An exposed protein surface that mixes aromatic rings with charged side chains poses an awkward chemical problem: a binder must cover the greasy parts without stripping water from charges it cannot compensate. Here that surface belongs to an OmpA-like domain-containing protein from Gammaproteobacteria, and the binder is a nanobody. Every structure and binding outcome below is a computational prediction, and none has been measured.

Target sequence: MNSFHGVLEEIRIEGHTSSIWVGASEEDAYFFNMKLSQDRTNAVLTYVHFTEDDSDMRKWIRKNVAAAGYSSSRLILTKDGLEDRERSRRVDFKVVTNAETQIRKILTE

Starting nanobody: QVQLQESGGGLVQAGGSLRLSCAASGSILDSDMITWYRQAPGKQREWVATMITPTTIRYASSVEGRFTLSRDNAKNTVYLQMNSLKPEDTAVYYCNLHRLFDEYWGQGTQVTVSS

Predicted starting complex, target first:
């Protein structure tokens, strides 16, 4: 029975924003939103960790869960190709796997 | 819940100085992003400056070199020092604080610069 742990590389908490910071330049807006997205994902990871009562699960979270801010680098677009600001502002959980590494192991054995 | 109160506005002659204060009802965290905006009659709200961290501050080009943003953690207060004031600086000035998913606004303070 293959376990999920044998394929999992990380769970990533991703913070995303719109491209807008009212009145700021494009460059300033990007870095204001970068800090915001990073602070949000750090807060989410902290919350997830400390609401867990089981010490083994807390240890697993520290080993396997990462937090990353993306600012506005991954916008969601409308059908017309314009920025969907509401949907771009989000926090996602992504499961990252090492499927390529596992395939390579099979091929060399 | 953070409440913000601006003060220090008033009437000043061109070339003069004012210092605006933004007092918070509780501690201002190092991770809080603090912004000043201004709004003149009939115009859209204009970004003035943002304190991203206690040591990293960005200014709008229209005020850079004339305005200085600072904070006093012991008083839970942020200051906007405004020097070399011009009539076009006339506006209601608003303090804003971003804390994670929350955004807080003050009521504003009027600055009027006479020519």
């Amino acid at each position: 029975m293959n376990s999920f742990h044998g394929v999992l590389e990380e769970i990533r908490i991703e913070g995303h924003t719109s491209s807008i910071w009212v009145g700021a330049s494009e460059e300033d807006a990007y870095f204001f939103n970068m800090k915001l997205s990073q602070d949000r994902t750090n807060a989410v990871l902290t919350y997830v960790h400390f609401t867990e009562d089981d010490s083994d699960m807390r240890k697993w979270i520290r080993k396997n869960v990462a937090a990353a801010g993306y600012s506005s680098s991954r916008l969601i677009l409308t059908k017309d190709g314009l920025e969907d600001r509401e949907r771009s502002r989000r926090v996602d959980f992504k499961v990252v796997t090492n499927a390529e590494t596992q395939i390579r192991k099979i091929l060399t054995e | 819940q953070v409440q913000l109160q601006e003060s220090g506005g008033g009437l000043v002659q061109a070339g003069g100085s004012l210092r605006l204060s933004c007092a918070a009802s509780g501690s201002i965290l190092d991770s809080d992003m603090i912004t000043w905006y201004r709004q003149a009659p009939g115009k859209q709200r204009e970004w003035v400056a943002t304190m991203i961290t206690p040591t990293t501050i960005r200014y709008a080009s229209s005020v850079e070199g004339r305005f200085t943003l600072s904070r006093d953690n012991a008083k839970n207060t942020v200051y906007l020092q405004m020097n070399s004031l011009k009539p076009e600086d006339t506006a209601v000035y608003y303090c804003n604080l971003h804390r994670l998913f929350d955004e807080y606004w003050g009521q504003g303070t009027q600055v009027t610069v006479s020519s």

Numbering runs sequentially along each chain, with no antibody scheme. On the target, Trp21 to Ala24 lie in a loop, Asp28, Phe32, Lys35, Leu36, Asp39, Arg40, Ala43 and Val44 are helical, and Val91 is on a strand. Replacements are always in the nanobody, and each trial is compared with the reference, the best design so far.

Trial 1 makes p.Ser31Met/p.Ile52Val/p.His98Ser/p.Phe101His, and the modelled interface deteriorates. In the reference, Ser31 (CDR1) has a backbone hydrogen bond with target Lys35, and Ile52 (CDR2) rests on target Phe32 and Lys35. In CDR3, His98 meets target Trp21, while Phe101 covers target Arg40 and Val91. Smaller side chains may loosen this fit, but the variant cannot be placed reliably and no single replacement can be blamed.

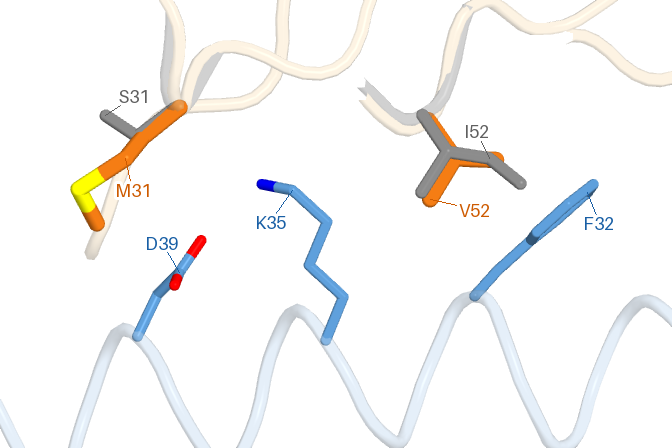
Replacements p.Ser31Met/p.Ile52Val, overlaid on the reference pose near target Phe32, Lys35 and Asp39, with old side chains gray, new ones orange and target residues blue. The close-ups each come from a single predicted structure, whose polar contacts are dashed; only those that persist from model to model count as bonds in the text.

With p.Thr50Leu/p.Leu100Ile/p.Phe101His in trial 2, the modelled interface deteriorates too. Thr50 (CDR2) originally touches target Phe32, and Leu100 (CDR3) lies against target Asp39 and Ala43, with a backbone hydrogen bond to Arg40. The new pose is uncertain. Both trials put a smaller, more polar ring at 101, though neither isolates it.

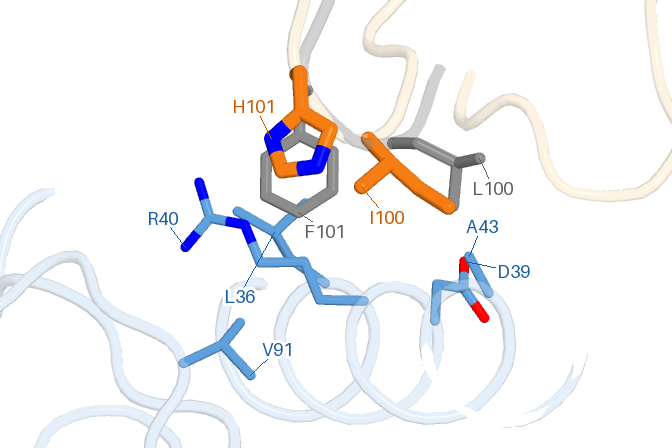
Replacements p.Leu100Ile/p.Phe101His near target Asp39, Arg40, Ala43 and Val91.

Trial 3 introduces p.Ile52Pro, and the modelled interface improves. Proline keeps the contact with target Phe32 and trades packing against Lys35 for a backbone hydrogen bond. Nearby, nanobody Met33 reaches target Leu36, and Thr50 gains a hydrogen bond to target Trp21. Proline restricts the backbone, so it may hold CDR2 in a shape that seats its neighbours better. This variant becomes the reference.

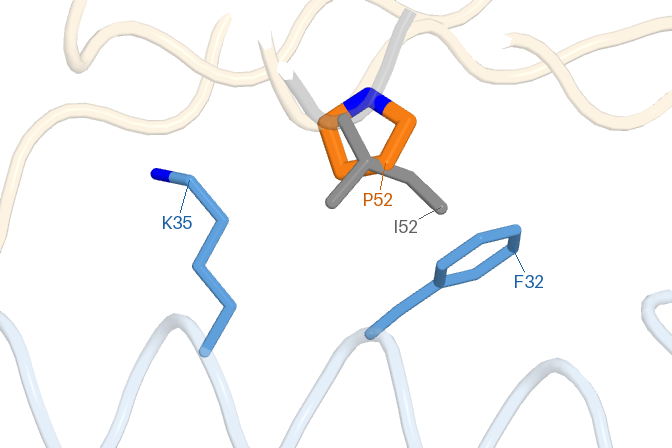
Replacement p.Ile52Pro beside target Phe32 and Lys35.

After p.Phe101Leu in trial 4, the modelled interface deteriorates sharply, leaving no dependable pose. Leucine is still hydrophobic, but it lacks the broad, flat face that phenylalanine offers target Arg40 and Val91. Hydrophobicity alone seems insufficient here.

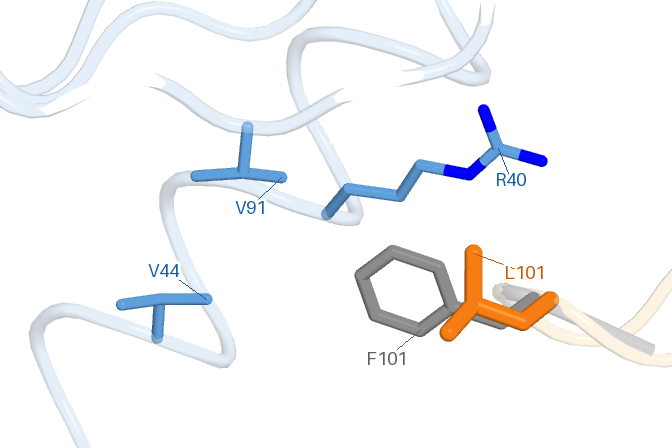
Replacement p.Phe101Leu near target Arg40, Val44 and Val91.

Trial 5 combines p.Thr53Ile/p.His98Asn/p.Phe101Leu, and the modelled interface again deteriorates greatly. The contacts at stake are Thr53 (CDR2) with target Lys35, His98 with target Trp21, and those of the ring at 101. The pose is unresolved, and since Leu101 alone does comparable damage, little can be said about its companions.

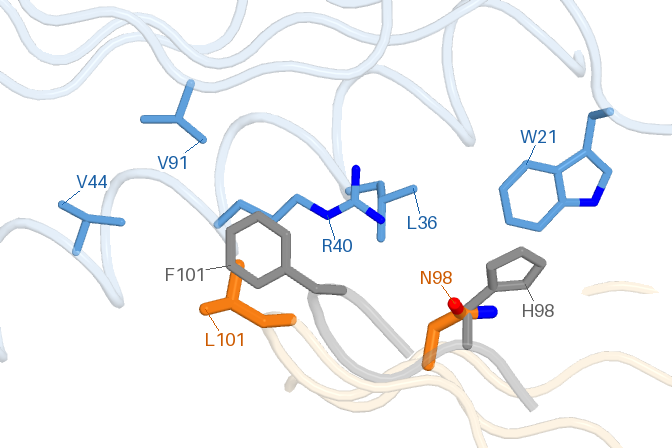
Replacements p.His98Asn/p.Phe101Leu near target Trp21, Leu36, Arg40 and Val91.

In trial 6, p.Thr35Tyr/p.Thr50Ile/p.Arg58Tyr/p.Leu100Ile makes the modelled interface deteriorate severely. Nanobody Thr35 (CDR1) only grazes target Trp21, and tyrosine there may be too large. Ile50 has no hydroxyl for that tryptophan, and Tyr58 cannot reproduce the salt bridge from Arg58 (CDR2) to target Asp28. Without a credible pose, these remain possibilities.

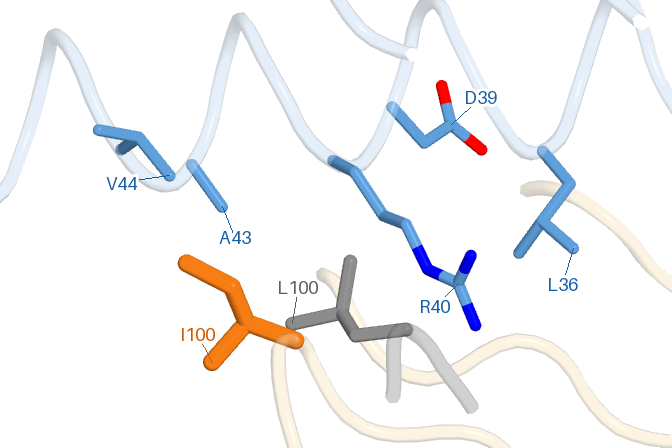
Replacement p.Leu100Ile near target Asp39, Arg40 and Ala43.

Trial 7 tests p.Met33Gly/p.Arg58His/p.His98Gln, and the modelled interface deteriorates markedly. Met33 (CDR1) nestles among target Trp21, Phe32, Lys35 and Leu36, so glycine would probably leave a cavity. Histidine at 58 is shorter than arginine and mostly neutral, while Gln98 removes the ring beside target Trp21. The variant's position is too uncertain to separate these effects.

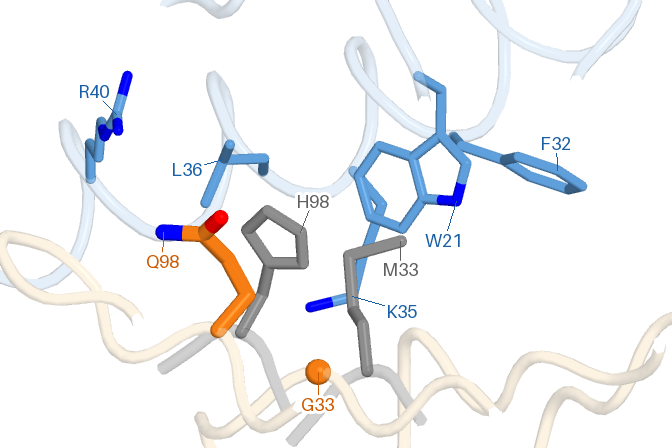
Replacements p.Met33Gly/p.His98Gln near target Trp21, Phe32, Lys35 and Leu36.

Trial 8 makes p.Arg58Ile alone, and the modelled interface deteriorates. Isoleucine still touches target Phe32 but loses both the packing and the salt bridge with Asp28. The position appears to suit a long, positive side chain that can pass the ring and reach the acid.

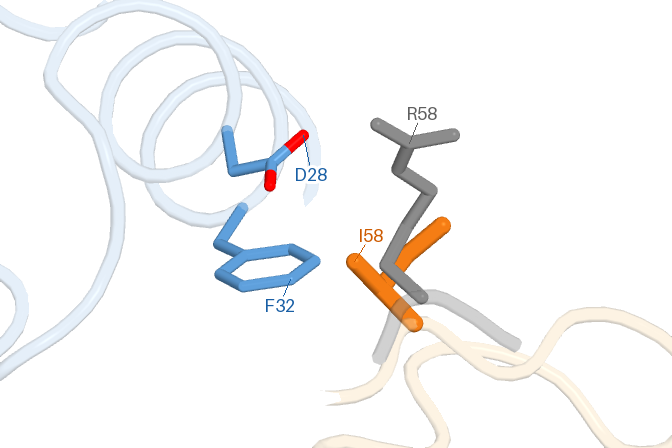
Replacement p.Arg58Ile beside target Asp28 and Phe32.

With p.His98Ile in trial 9, the modelled interface improves. Isoleucine retains the contact with target Trp21 and adds Leu36, while nanobody Thr35 gains a hydrogen bond to Trp21. A branched hydrocarbon plausibly fits between those nonpolar target side chains better than a polar imidazole. Ile98 joins Pro52 in the reference.

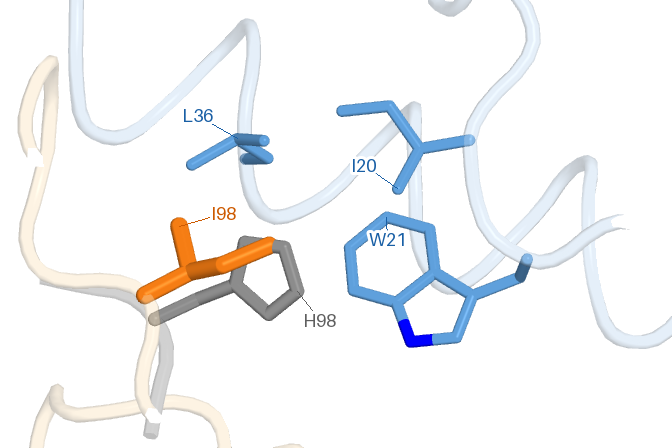
Replacement p.His98Ile near target Ile20, Trp21 and Leu36.

Trial 10, p.Ser31Asn, leaves the modelled interface essentially unchanged. Both residues make the same backbone hydrogen bond with target Lys35, which need not depend on the side chain. The reference keeps serine.

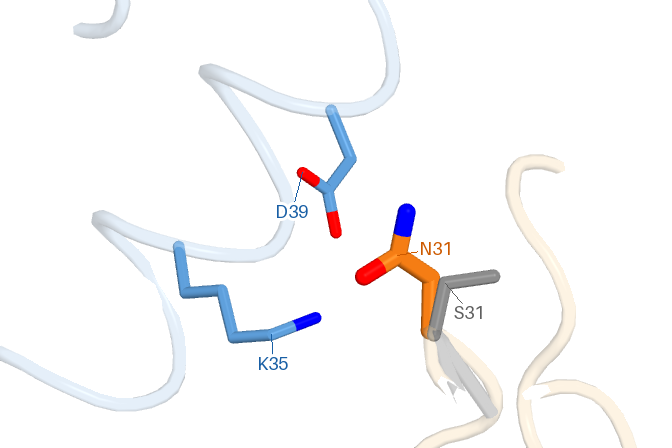
Replacement p.Ser31Asn beside target Lys35 and Asp39.

Trial 11 repeats p.Phe101Leu on the current reference, and the modelled interface deteriorates. This time the contacts can be read: leucine stays against target Arg40 but loses Val91. That supports the idea that position 101 needs enough reach to span helix and strand.

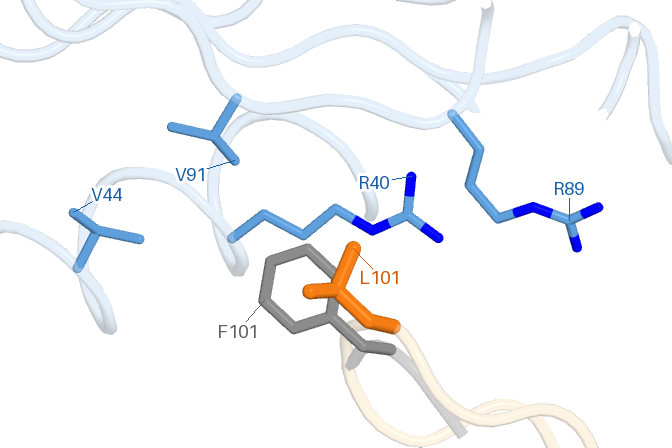
Replacement p.Phe101Leu near target Arg40, Val44, Arg89 and Val91.

Under p.Thr50Val in trial 12, the modelled interface deteriorates drastically, and the pose becomes unreliable. Threonine touches target Trp21 and Phe32 and hydrogen bonds to the former. Valine has nearly the same shape, with a methyl in place of the hydroxyl, so losing that polar group is the likeliest cause.

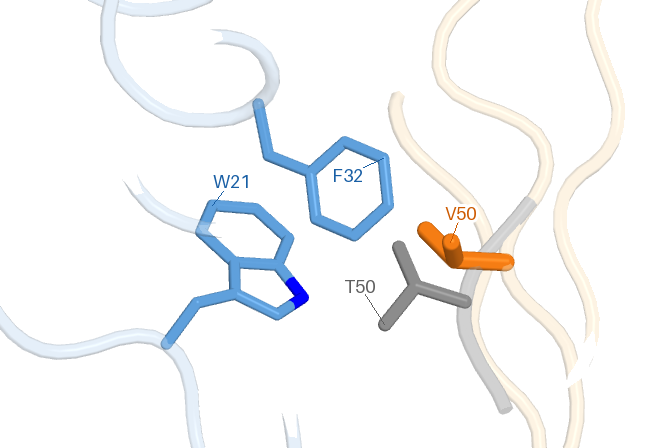
Replacement p.Thr50Val beside target Trp21 and Phe32.

Trial 13 brings p.Pro52Ser/p.Arg58Leu/p.Phe101Ser, and the modelled interface deteriorates steeply. It gives up the proline against target Phe32, the charge facing target Asp28 and the ring over target Arg40 and Val91. Any of these could contribute, and no trustworthy pose emerges to distinguish them.

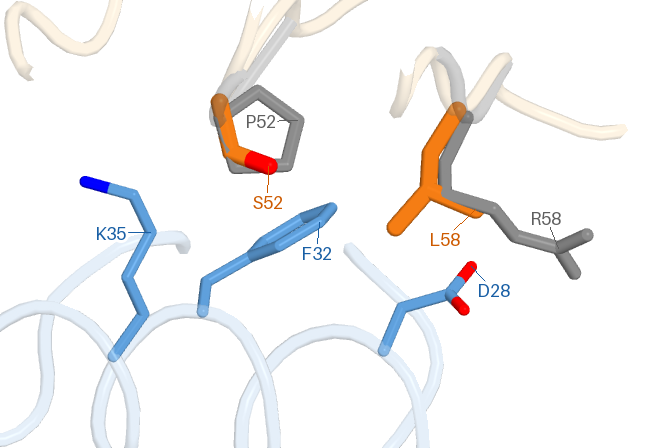
Replacements p.Pro52Ser/p.Arg58Leu, overlaid on the reference pose near target Asp28, Phe32 and Lys35.

For p.Leu29Asn/p.Ser31Asn/p.Arg58Lys/p.Phe101Trp in trial 14, the modelled interface improves. Trp101 lies against target Arg40 and Val44 instead of Arg40 and Val91, and Asn31 now touches target Asp39. Lys58 keeps contact with target Asp28 and Phe32 but lacks the salt bridge, and nanobody Thr35 loses its hydrogen bond. Position 29 (CDR1) makes no lasting contact before or after. The larger indole is a plausible source of the gain, but it is not isolated. All four replacements enter the reference.

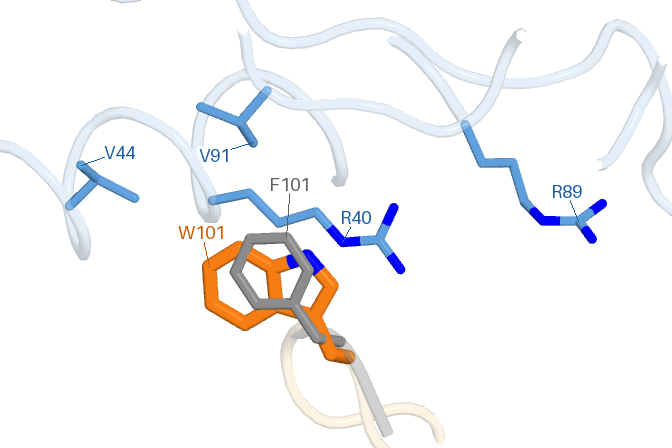
Replacement p.Phe101Trp near target Arg40, Val44, Arg89 and Val91.

Trial 15 applies p.Asn31Tyr/p.Ile98Tyr/p.Leu100Tyr, and the modelled interface deteriorates substantially. Tyr31 loses the backbone hydrogen bond and only brushes target Lys35 and Asp39. Tyr98 keeps target Leu36 but loses Trp21, and Tyr100 retains the backbone bond to target Arg40 without nestling against it. A contact gained between framework Tyr37 and target Val22 does not compensate. Together, the rings may be too bulky for a close approach.

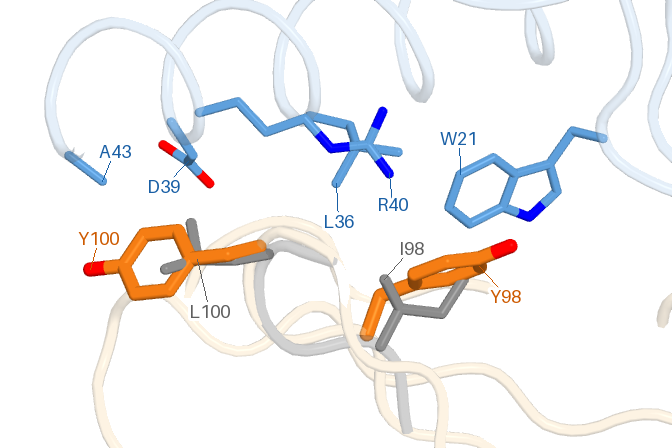
Replacements p.Ile98Tyr/p.Leu100Tyr near target Trp21, Leu36, Asp39 and Arg40.

In trial 16, p.Thr53Asp/p.Lys58Arg/p.Leu100Ala, the modelled interface improves. Arg58 restores the salt bridge to target Asp28. Ala100 gives up target Ala43 but keeps Asp39, Arg40 and the backbone bond. Trp101 adds target Val91 and a hydrogen bond to the Arg40 backbone, while Asn31 exchanges simple contact with target Asp39 for a hydrogen bond. Asp53 has only marginal contact with target Lys35, despite their opposite charges. Alanine may let its neighbours settle closer, although the restored arginine could also explain the gain. All three are carried forward.

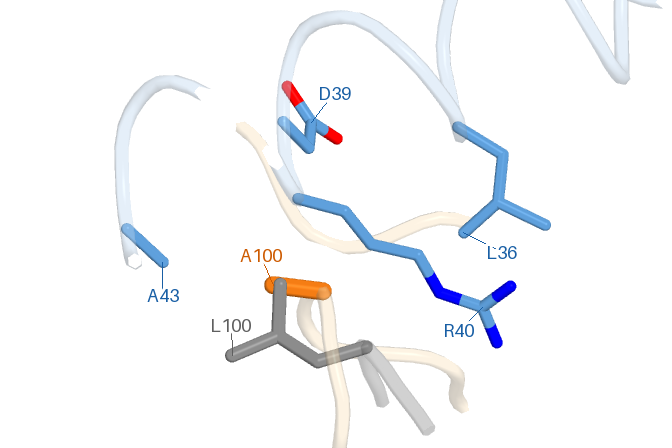
Replacement p.Leu100Ala near target Leu36, Asp39, Arg40 and Ala43.

Trial 17 makes p.Ala100Phe, and the modelled interface deteriorates. Phenylalanine reaches target Ala43 and keeps Asp39 and the backbone bond, but no longer rests against Arg40. The new hydrogen bonds from Asn31 and Trp101 vanish, as does the latter's contact with target Val91. Bulk at 100 therefore seems to cost the surrounding residues their fit.

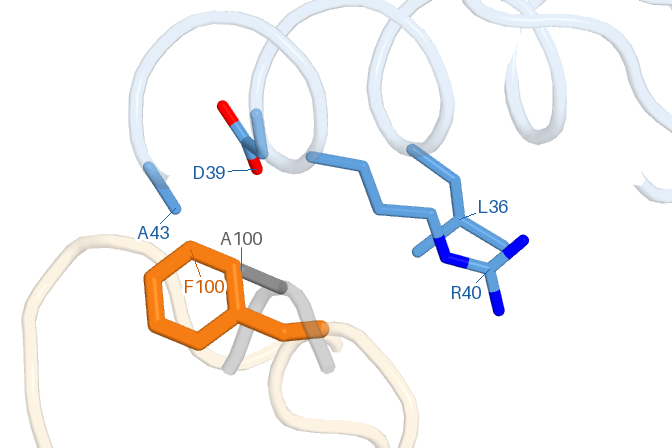
Replacement p.Ala100Phe near target Leu36, Asp39, Arg40 and Ala43.

The best design is the one from trial 16, whose modelled interface is confidently placed and far better than the starting one. Its net changes are p.Leu29Asn/p.Ser31Asn/p.Ile52Pro/p.Thr53Asp/p.His98Ile/p.Leu100Ala/p.Phe101Trp.

Final nanobody: QVQLQESGGGLVQAGGSLRLSCAASGSINDNDMITWYRQAPGKQREWVATMPDPTTIRYASSVEGRFTLSRDNAKNTVYLQMNSLKPEDTAVYYCNLIRAWDEYWGQGTQVTVSS

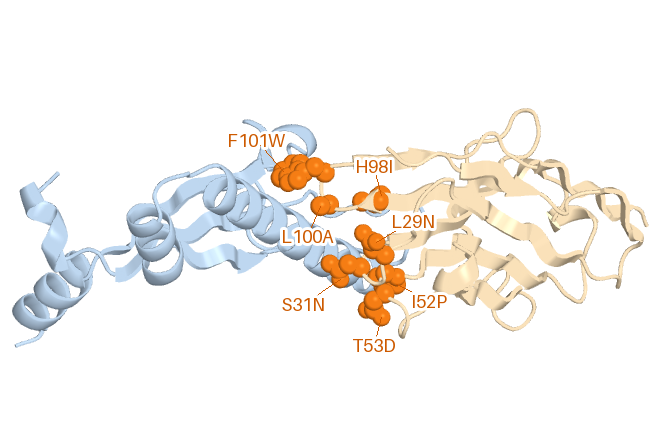
The final complex, with the target pale blue, the nanobody pale orange and side chains that differ from the start shown as orange spheres.

The predictions favor close, mostly nonpolar cover for target Trp21 and Phe32, supplied by nanobody Met33, Pro52, Ile98 and framework Trp47, with the hydroxyl of Thr50 bonding to Trp21. They favor a long positive side chain at 58, arginine being the one that forms a salt bridge with target Asp28. A small polar residue such as Asn31 suits target Lys35 and Asp39, though it brings no gain when tested alone. In CDR3, they prefer a small residue at 100 beside a large aromatic at 101 that spans target Arg40, Val44 and Val91. The clearest things to avoid are removing the hydroxyl at 50, putting a short hydrophobe at 58, shrinking 101 to leucine and crowding 100 with a ring.